# Side-chain replacements in a minibinder against a NUDIX hydrolase

An aspartate on a strand, its negative charge lying close to a nonpolar patch of isoleucine and leucine, distinguished the site studied on this NUDIX hydrolase from a Gammaproteobacteria bacterium. Loops rich in acidic residues also bordered the site. The starting design was a 94-residue minibinder, and each mutant was compared with its parent, the best design at that point. All structures and binding effects described here were predicted, and none was measured.

Target sequence: MSWVPHITVASIIKKNNEYLFVEEYINDKKVLNQPAGHLEEDETLEEGCIRETLEETAYDVEVDYLVGIYQERKKNSLDMWLRFCFKCNILEEHVDRSLDKNILRKLWLPKKELTSSNFLYRSDMVLKCIEDYEKGVKYPKEILKNLLEK

Starting binder sequence: QPLDPGLPPAERFELLLRRAREEVERRGKKRYRFSRDEIEAAADYLEERARERGRSPEEARARAEKFRRRMLRYGGNVTPQDFEYFFEAALRRQ

Computed backbone of the complex, before any changes:
């Protein structure tokens, strides 16, 4: 039996000084996260990020840059997570598209509301990546070399 | 295999979609990686469809290029349903 980490992609999307989140149930609790999900077979990290954002928010986006790569182990879990967080820009909203079944809603929150006691977040990484983004942390997406065979 | 360039554009488009649907079903996958040639063929057909619907040559080219760039951002790797959705969205959007 081989061990593998969970490889995920996430998008930071900011408009009008607000950040985009999705809400879902985790263990019977409503939590907020960036649009995010597991990397799937036969896609690049950038492709997966764009796909997850479309599926969970109905936004068509482009990836601007990498904000960070976050390795974490959640409390009460033996699973290791390796998350690639990207800054993305909206190209279009597909208002006639349904969101993924497990997404309760999408919502925009201003920075000042992120630390209020009104919201639970999926993990510590959710606000940490926004903190890094606001500090100006960025890496060219070209550090992610695509050597997948076609 | 390459699409037959002698087929009418509409038939080539339907054929590439049918191939993609059959492949994802056969392999038990959701997505199909449309090749650059398949994307270009669809974009060229989209341009012709836009012209037939009364768009100027300039507008028809812009719509086809929007579709092409979007598909390249996904690496051509989408569900056949989304490929068709993005084609129709580029064709009908204002």
């Amino acid at each position: 039996m081989s061990w593998v980490p969970h490889i995920t992609v996430a998008s930071i999307i900011k408009k009008n000084n607000e950040y985009l989140f999705v809400e879902e149930y985790i263990n019977d609790k409503k939590v907020l996260n960036q649009p995010a999900g597991h990397l799937e077979e036969d896609e690049t990290l950038e492709e997966g990020c764009i796909r997850e954002t479309l599926e969970e928010t109905a936004y068509d986006v482009e990836v601007d840059y990498l904000v960070g790569i976050y390795q974490e182990r959640k409390k009460n879990s033996l699973d290791m997570w390796l998350r690639f967080c990207f800054k993305c820009n909206i190209l279009e909203e597909h208002v006639d598209r349904s969101l993924d079944k497990n997404i309760l809603r999408k919502l925009w929150l201003p920075k000042k509301e992120l630390t209020s006691s009104n919201f639970l977040y999926r993990s510590d990484m959710v606000l940490k990546c926004i903190e890094d983004y606001e500090k100006g942390v960025k890496y060219p997406k070209e550090i992610l070399k695509n050597l997948l065979e076609k | 295999q390459p699409l037959d360039p002698g087929l009418p554009p509409a038939e080539r488009f339907e054929l590439l979609l049918r191939r993609a649907r059959e492949e994802v079903e056969r392999r038990g996958k959701k997505r199909y990686r449309f090749s650059r040639d398949e994307i270009e063929a669809a974009a060229d057909y989209l341009e012709e469809r836009a012209r037939e619907r009364g768009r100027s040559p300039e507008e028809a080219r812009a719509r086809a290029e929007k579709f092409r760039r979007r598909m390249l951002r996904y690496g051509g790797n989408v569900t056949p349903q989304d490929f068709e959705y993005f084609f129709e969205a580029a064709l009908r959007r204002q």

## R31Y+Y85N

The mutant R31Y+Y85N was predicted to bind far worse than the starting design. In the parent, the binder's loop residue R31 formed salt bridges with target E40 and E43, while Y85 on helix 4 hydrogen-bonded to target H94 and D96. Tyrosine removed a charge and asparagine an aromatic ring, but the mutant had no reliable pose, and the two effects could not be separated.

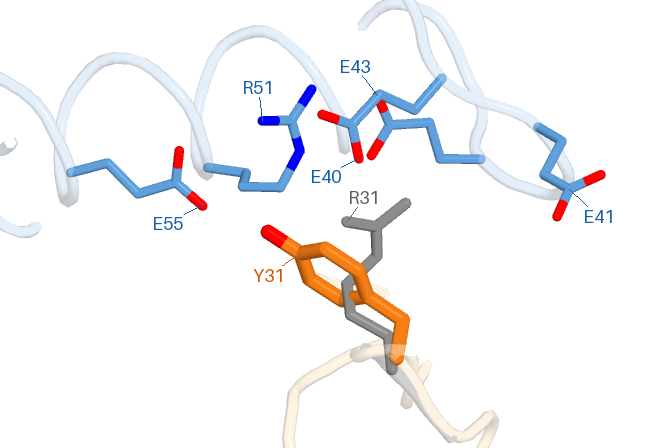
R31Y laid onto the parent's pose near target E40, E43 and R51, with the old side chain gray, the new one orange and target residues blue. Only one of the repeated predictions is pictured each time, with dashes for its possible hydrogen bonds; the text goes by what most predictions agree on, which may be fewer bonds.

## Y85W

Y85W left the prediction essentially unchanged and was not kept. Tryptophan still lay against target H94 and added packing with R97, but gave up the tyrosine's hydrogen bonds. The larger ring may have compensated for the missing hydroxyl.

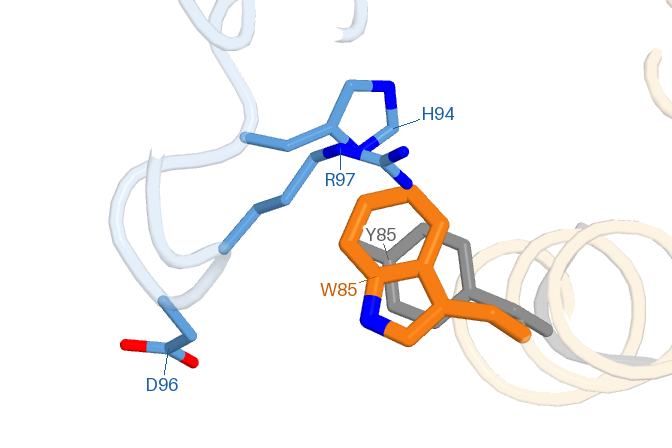
Y85W beside target H94, D96 and R97.

## R70M

With R70M, on binder helix 3, the modelled interaction got stronger, and this mutant became the parent. Arginine had formed salt bridges with target D60 and E92, whereas methionine only grazed these residues and H94. The contacts did not explain the gain.

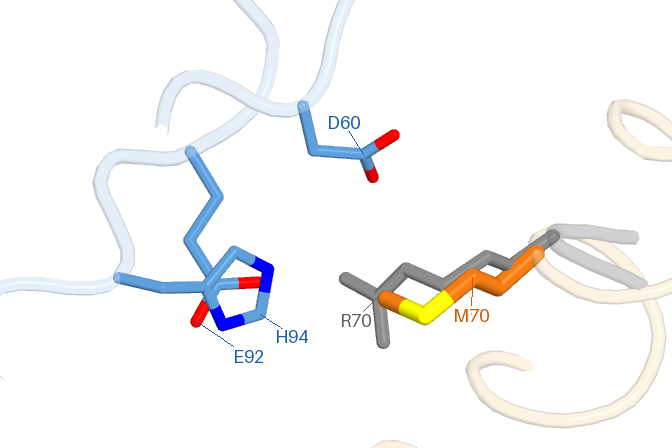
R70M near target D60, E92 and H94.

## R33K+K66I

R33K+K66I came out far behind in the prediction. Lysine at binder loop position 33 preserved the hydrogen bond to the backbone of target D42 but lost the salt bridge to E47. On helix 3, isoleucine abolished the bridge from K66 to target E92, and elsewhere binder R31 exchanged target E43 for E55. Lost charge pairing probably contributed, although neither replacement was tested alone.

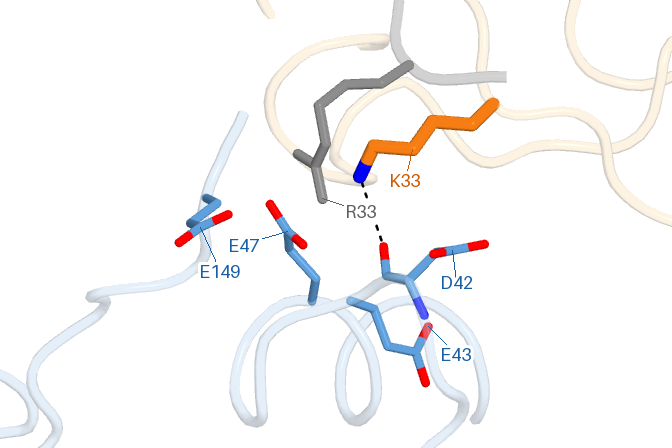
R33K with target D42, E43 and E47.

## R31D+F86Y

R31D+F86Y was predicted to weaken binding greatly, and the binder could not be placed with confidence. Aspartate put a negative charge where R31 had paired with target E40 and E43. Tyrosine added a polar hydroxyl to the helix 4 ring that had rested on target L54. Either change could have been responsible.

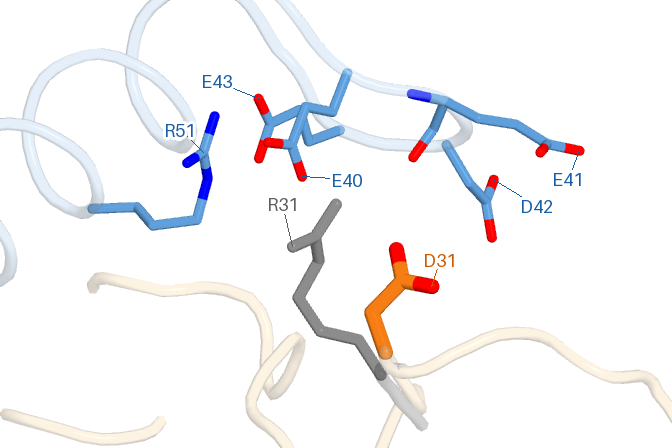
R31D superimposed on the parent's pose, near target E40, D42, E43 and R51.

## G75A+N77D

By the score, G75A+N77D was far inferior, and it yielded no dependable pose. In the parent's loop, G75 lightly brushed target E47, and N77 hydrogen-bonded to the backbone of target D42. The new carboxylate may have been repelled by this acidic surface, or alanine may have strained a turn that needed glycine.

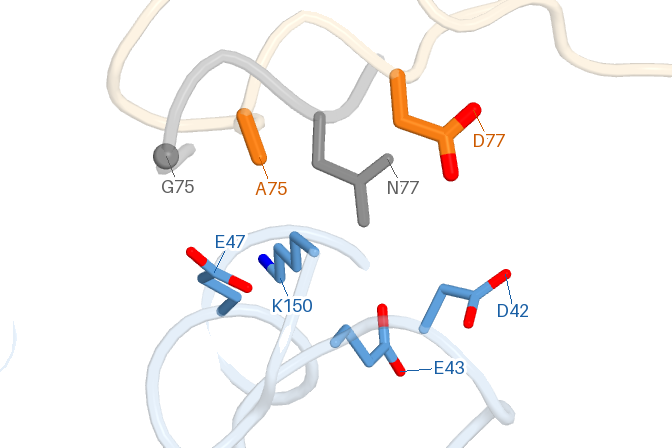
N77D and G75A near target D42, E43 and E47.

## F86I

F86I was predicted to bind far worse. The binder's phenylalanine had packed against target L54, and with isoleucine no trustworthy arrangement emerged. Both side chains are nonpolar, so the reach or flat shape of the ring probably mattered beyond hydrophobicity alone.

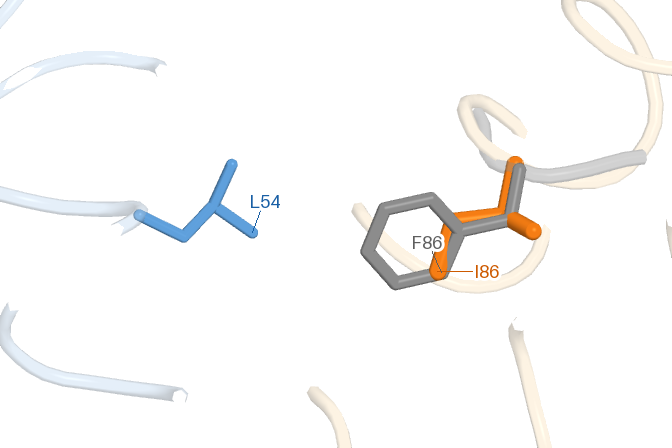
F86I beside target L54.

## Y85W on the R70M background

Introduced into the parent carrying R70M, Y85W again came out about level and was set aside. As before, it exchanged hydrogen bonds to target H94 and D96 for packing against R97, while staying in contact with H94.

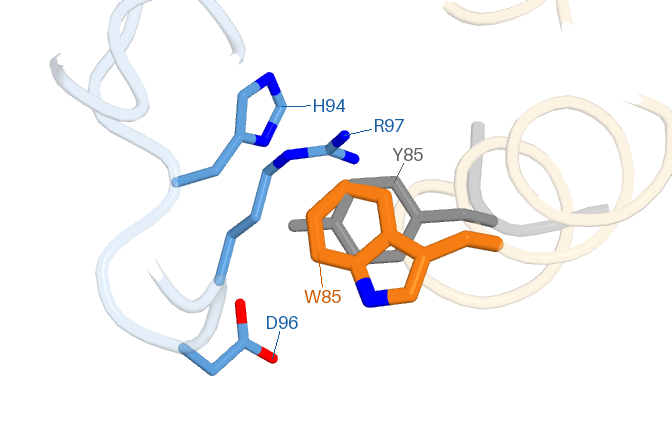
Y85W among target H94, D96 and R97.

## R31Q

The modelled interaction got much weaker with R31Q. Glutamine made only glancing contact with target E40, E43 and R51, and the salt bridges to both glutamates disappeared. Removing the charge should have eased any repulsion from target R51, so attraction to the acidic loop appeared to outweigh that cost.

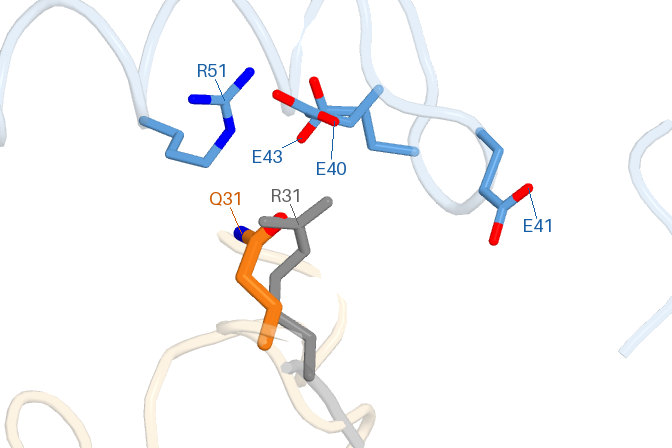
R31Q near target E40, E41, E43 and R51.

## R31D

R31D alone fell far behind the parent in the prediction, with no credible pose. Reversing the charge opposite target E40 and E43 presumably turned attraction into repulsion. This replacement was enough to account for the R31D+F86Y result, which left the effect of F86Y unknown.

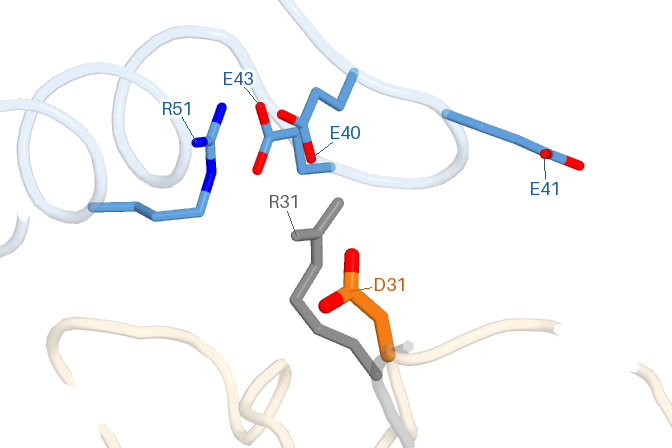
R31D laid onto the parent's pose beside target E40, E41, E43 and R51.

## Y74R+Y85W

Y74R+Y85W was predicted to bind far better and became the parent, with R70M retained. On binder helix 3, Y74 had packed against target I50 and L54. Arginine gave up L54, kept I50 and formed a salt bridge with target D60. W85 lay against target R97, and binder N77 gained a hydrogen bond to target E47.

Because Y85W alone had been neutral in the same parent, Y74R probably supplied the gain, although cooperation between the two remained possible. Arginine seemed suited to this boundary between nonpolar and acidic surface, since its aliphatic stem can pack while its charged tip pairs with a carboxylate.

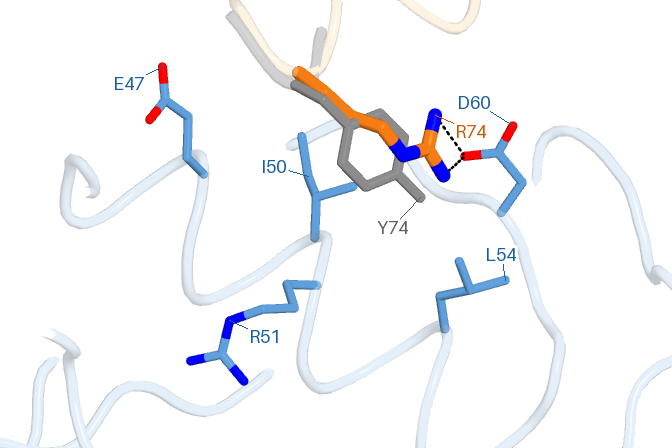
Y74R with target E47, I50, R51, L54 and D60.

## R73K

R73K, on binder helix 3, was inferior to the new parent by the score. Lysine maintained the packing against target I50, E62 and L91 but lost the salt bridge to D60. Positive charge alone was apparently insufficient, perhaps because the bridge required the longer reach and broader head of arginine.

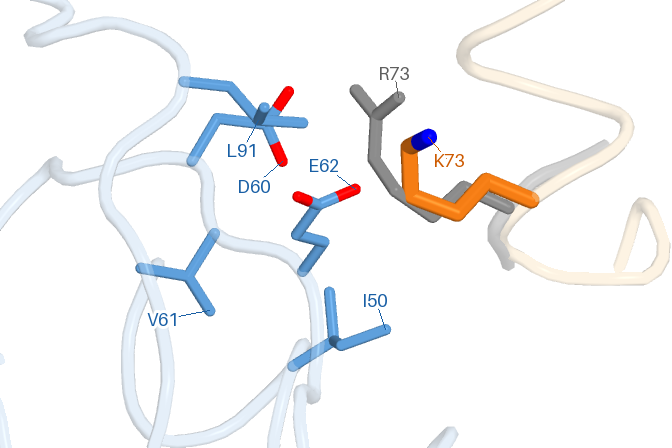
R73K among target I50, D60, E62 and L91.

## R33I+N77I

R33I+N77I was predicted to weaken binding. Both original binder loop residues had hydrogen-bonded to the backbone of target D42 and engaged E47. The isoleucines merely packed against target D42, with I77 also reaching E43. Nonpolar contact seemed a poor substitute on this charged surface, although neighboring contacts also shifted and neither replacement was isolated.

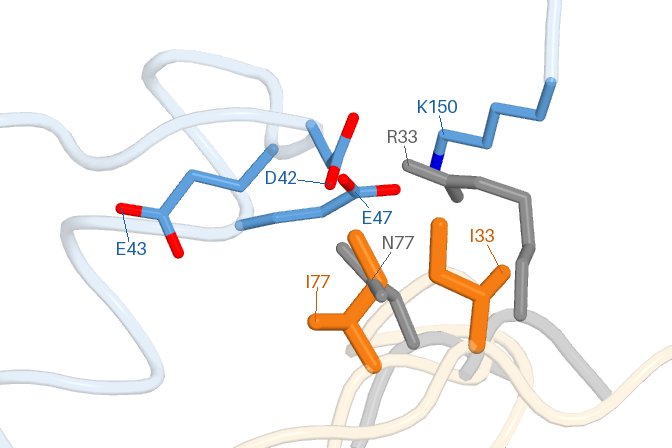
N77I and R33I beside target D42, E43 and E47.

## R93N

R93N, near the binder's C terminus, made no appreciable difference to the prediction and was not adopted. A hydrogen bond to target E92 replaced the salt bridge to E92 and the hydrogen bond to H94. Charge at this position therefore appeared dispensable.

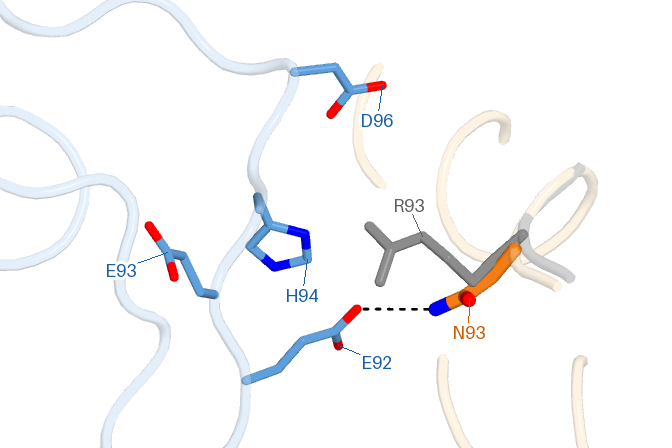
R93N near target E92 and H94.

## K66E+N77K

With K66E+N77K, the modelled interaction got much weaker. Glutamate at binder position 66 lost the salt bridge to target E92 and found no stable partner. K77 kept the hydrogen bond to the backbone of target D42 and paired with E47, but binder R33 lost its own bridge to that glutamate, suggesting competition. The loss could not be assigned to either replacement alone.

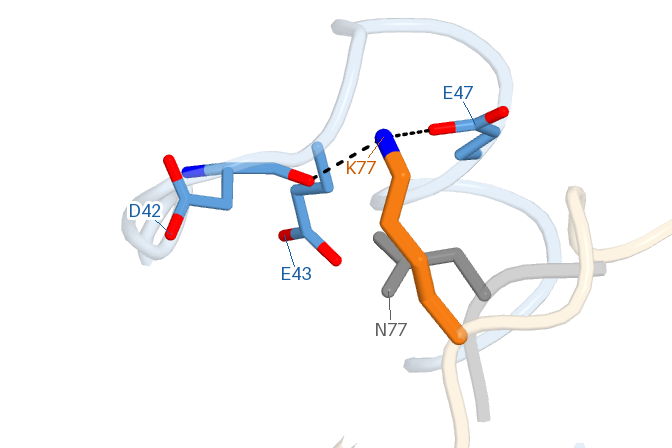
N77K with target D42, E43 and E47.

## The final design and the preferences of the site

The best design overall was R70M+Y74R+Y85W, which was predicted to bind far better than the start and had a confidently modelled interface.

Final binder sequence: QPLDPGLPPAERFELLLRRAREEVERRGKKRYRFSRDEIEAAADYLEERARERGRSPEEARARAEKFRRMMLRRGGNVTPQDFEWFFEAALRRQ

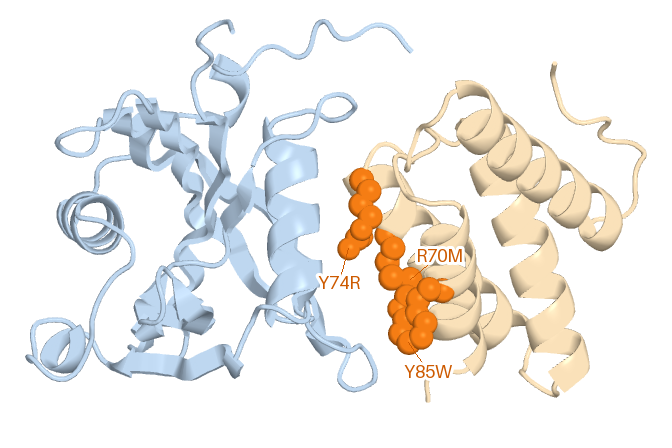
The final complex, with the target pale blue, the binder pale orange and the side chains that differ from the start shown as orange spheres.

The predictions favored well-placed positive charge backed by nonpolar packing. Binder R31 engaged the target's acidic loop at E40, D42 and E43, while arginines at binder positions 73 and 74 both paired with target D60 and packed against I50. Phenylalanine at binder position 86 covered target L54. Paired replacements also supported, less directly, keeping binder R33 and N77 against target D42 and E47, and binder K66 against target E92.

Not every charge was needed, since methionine was preferred to arginine at binder position 70 and asparagine was tolerated at 93. Position 85 accepted either tyrosine or tryptophan. The predictions argued against a neutral or acidic residue at 31, lysine at 73 and isoleucine at 86, and more tentatively against disturbing the polar contacts made by positions 33, 66 and 77.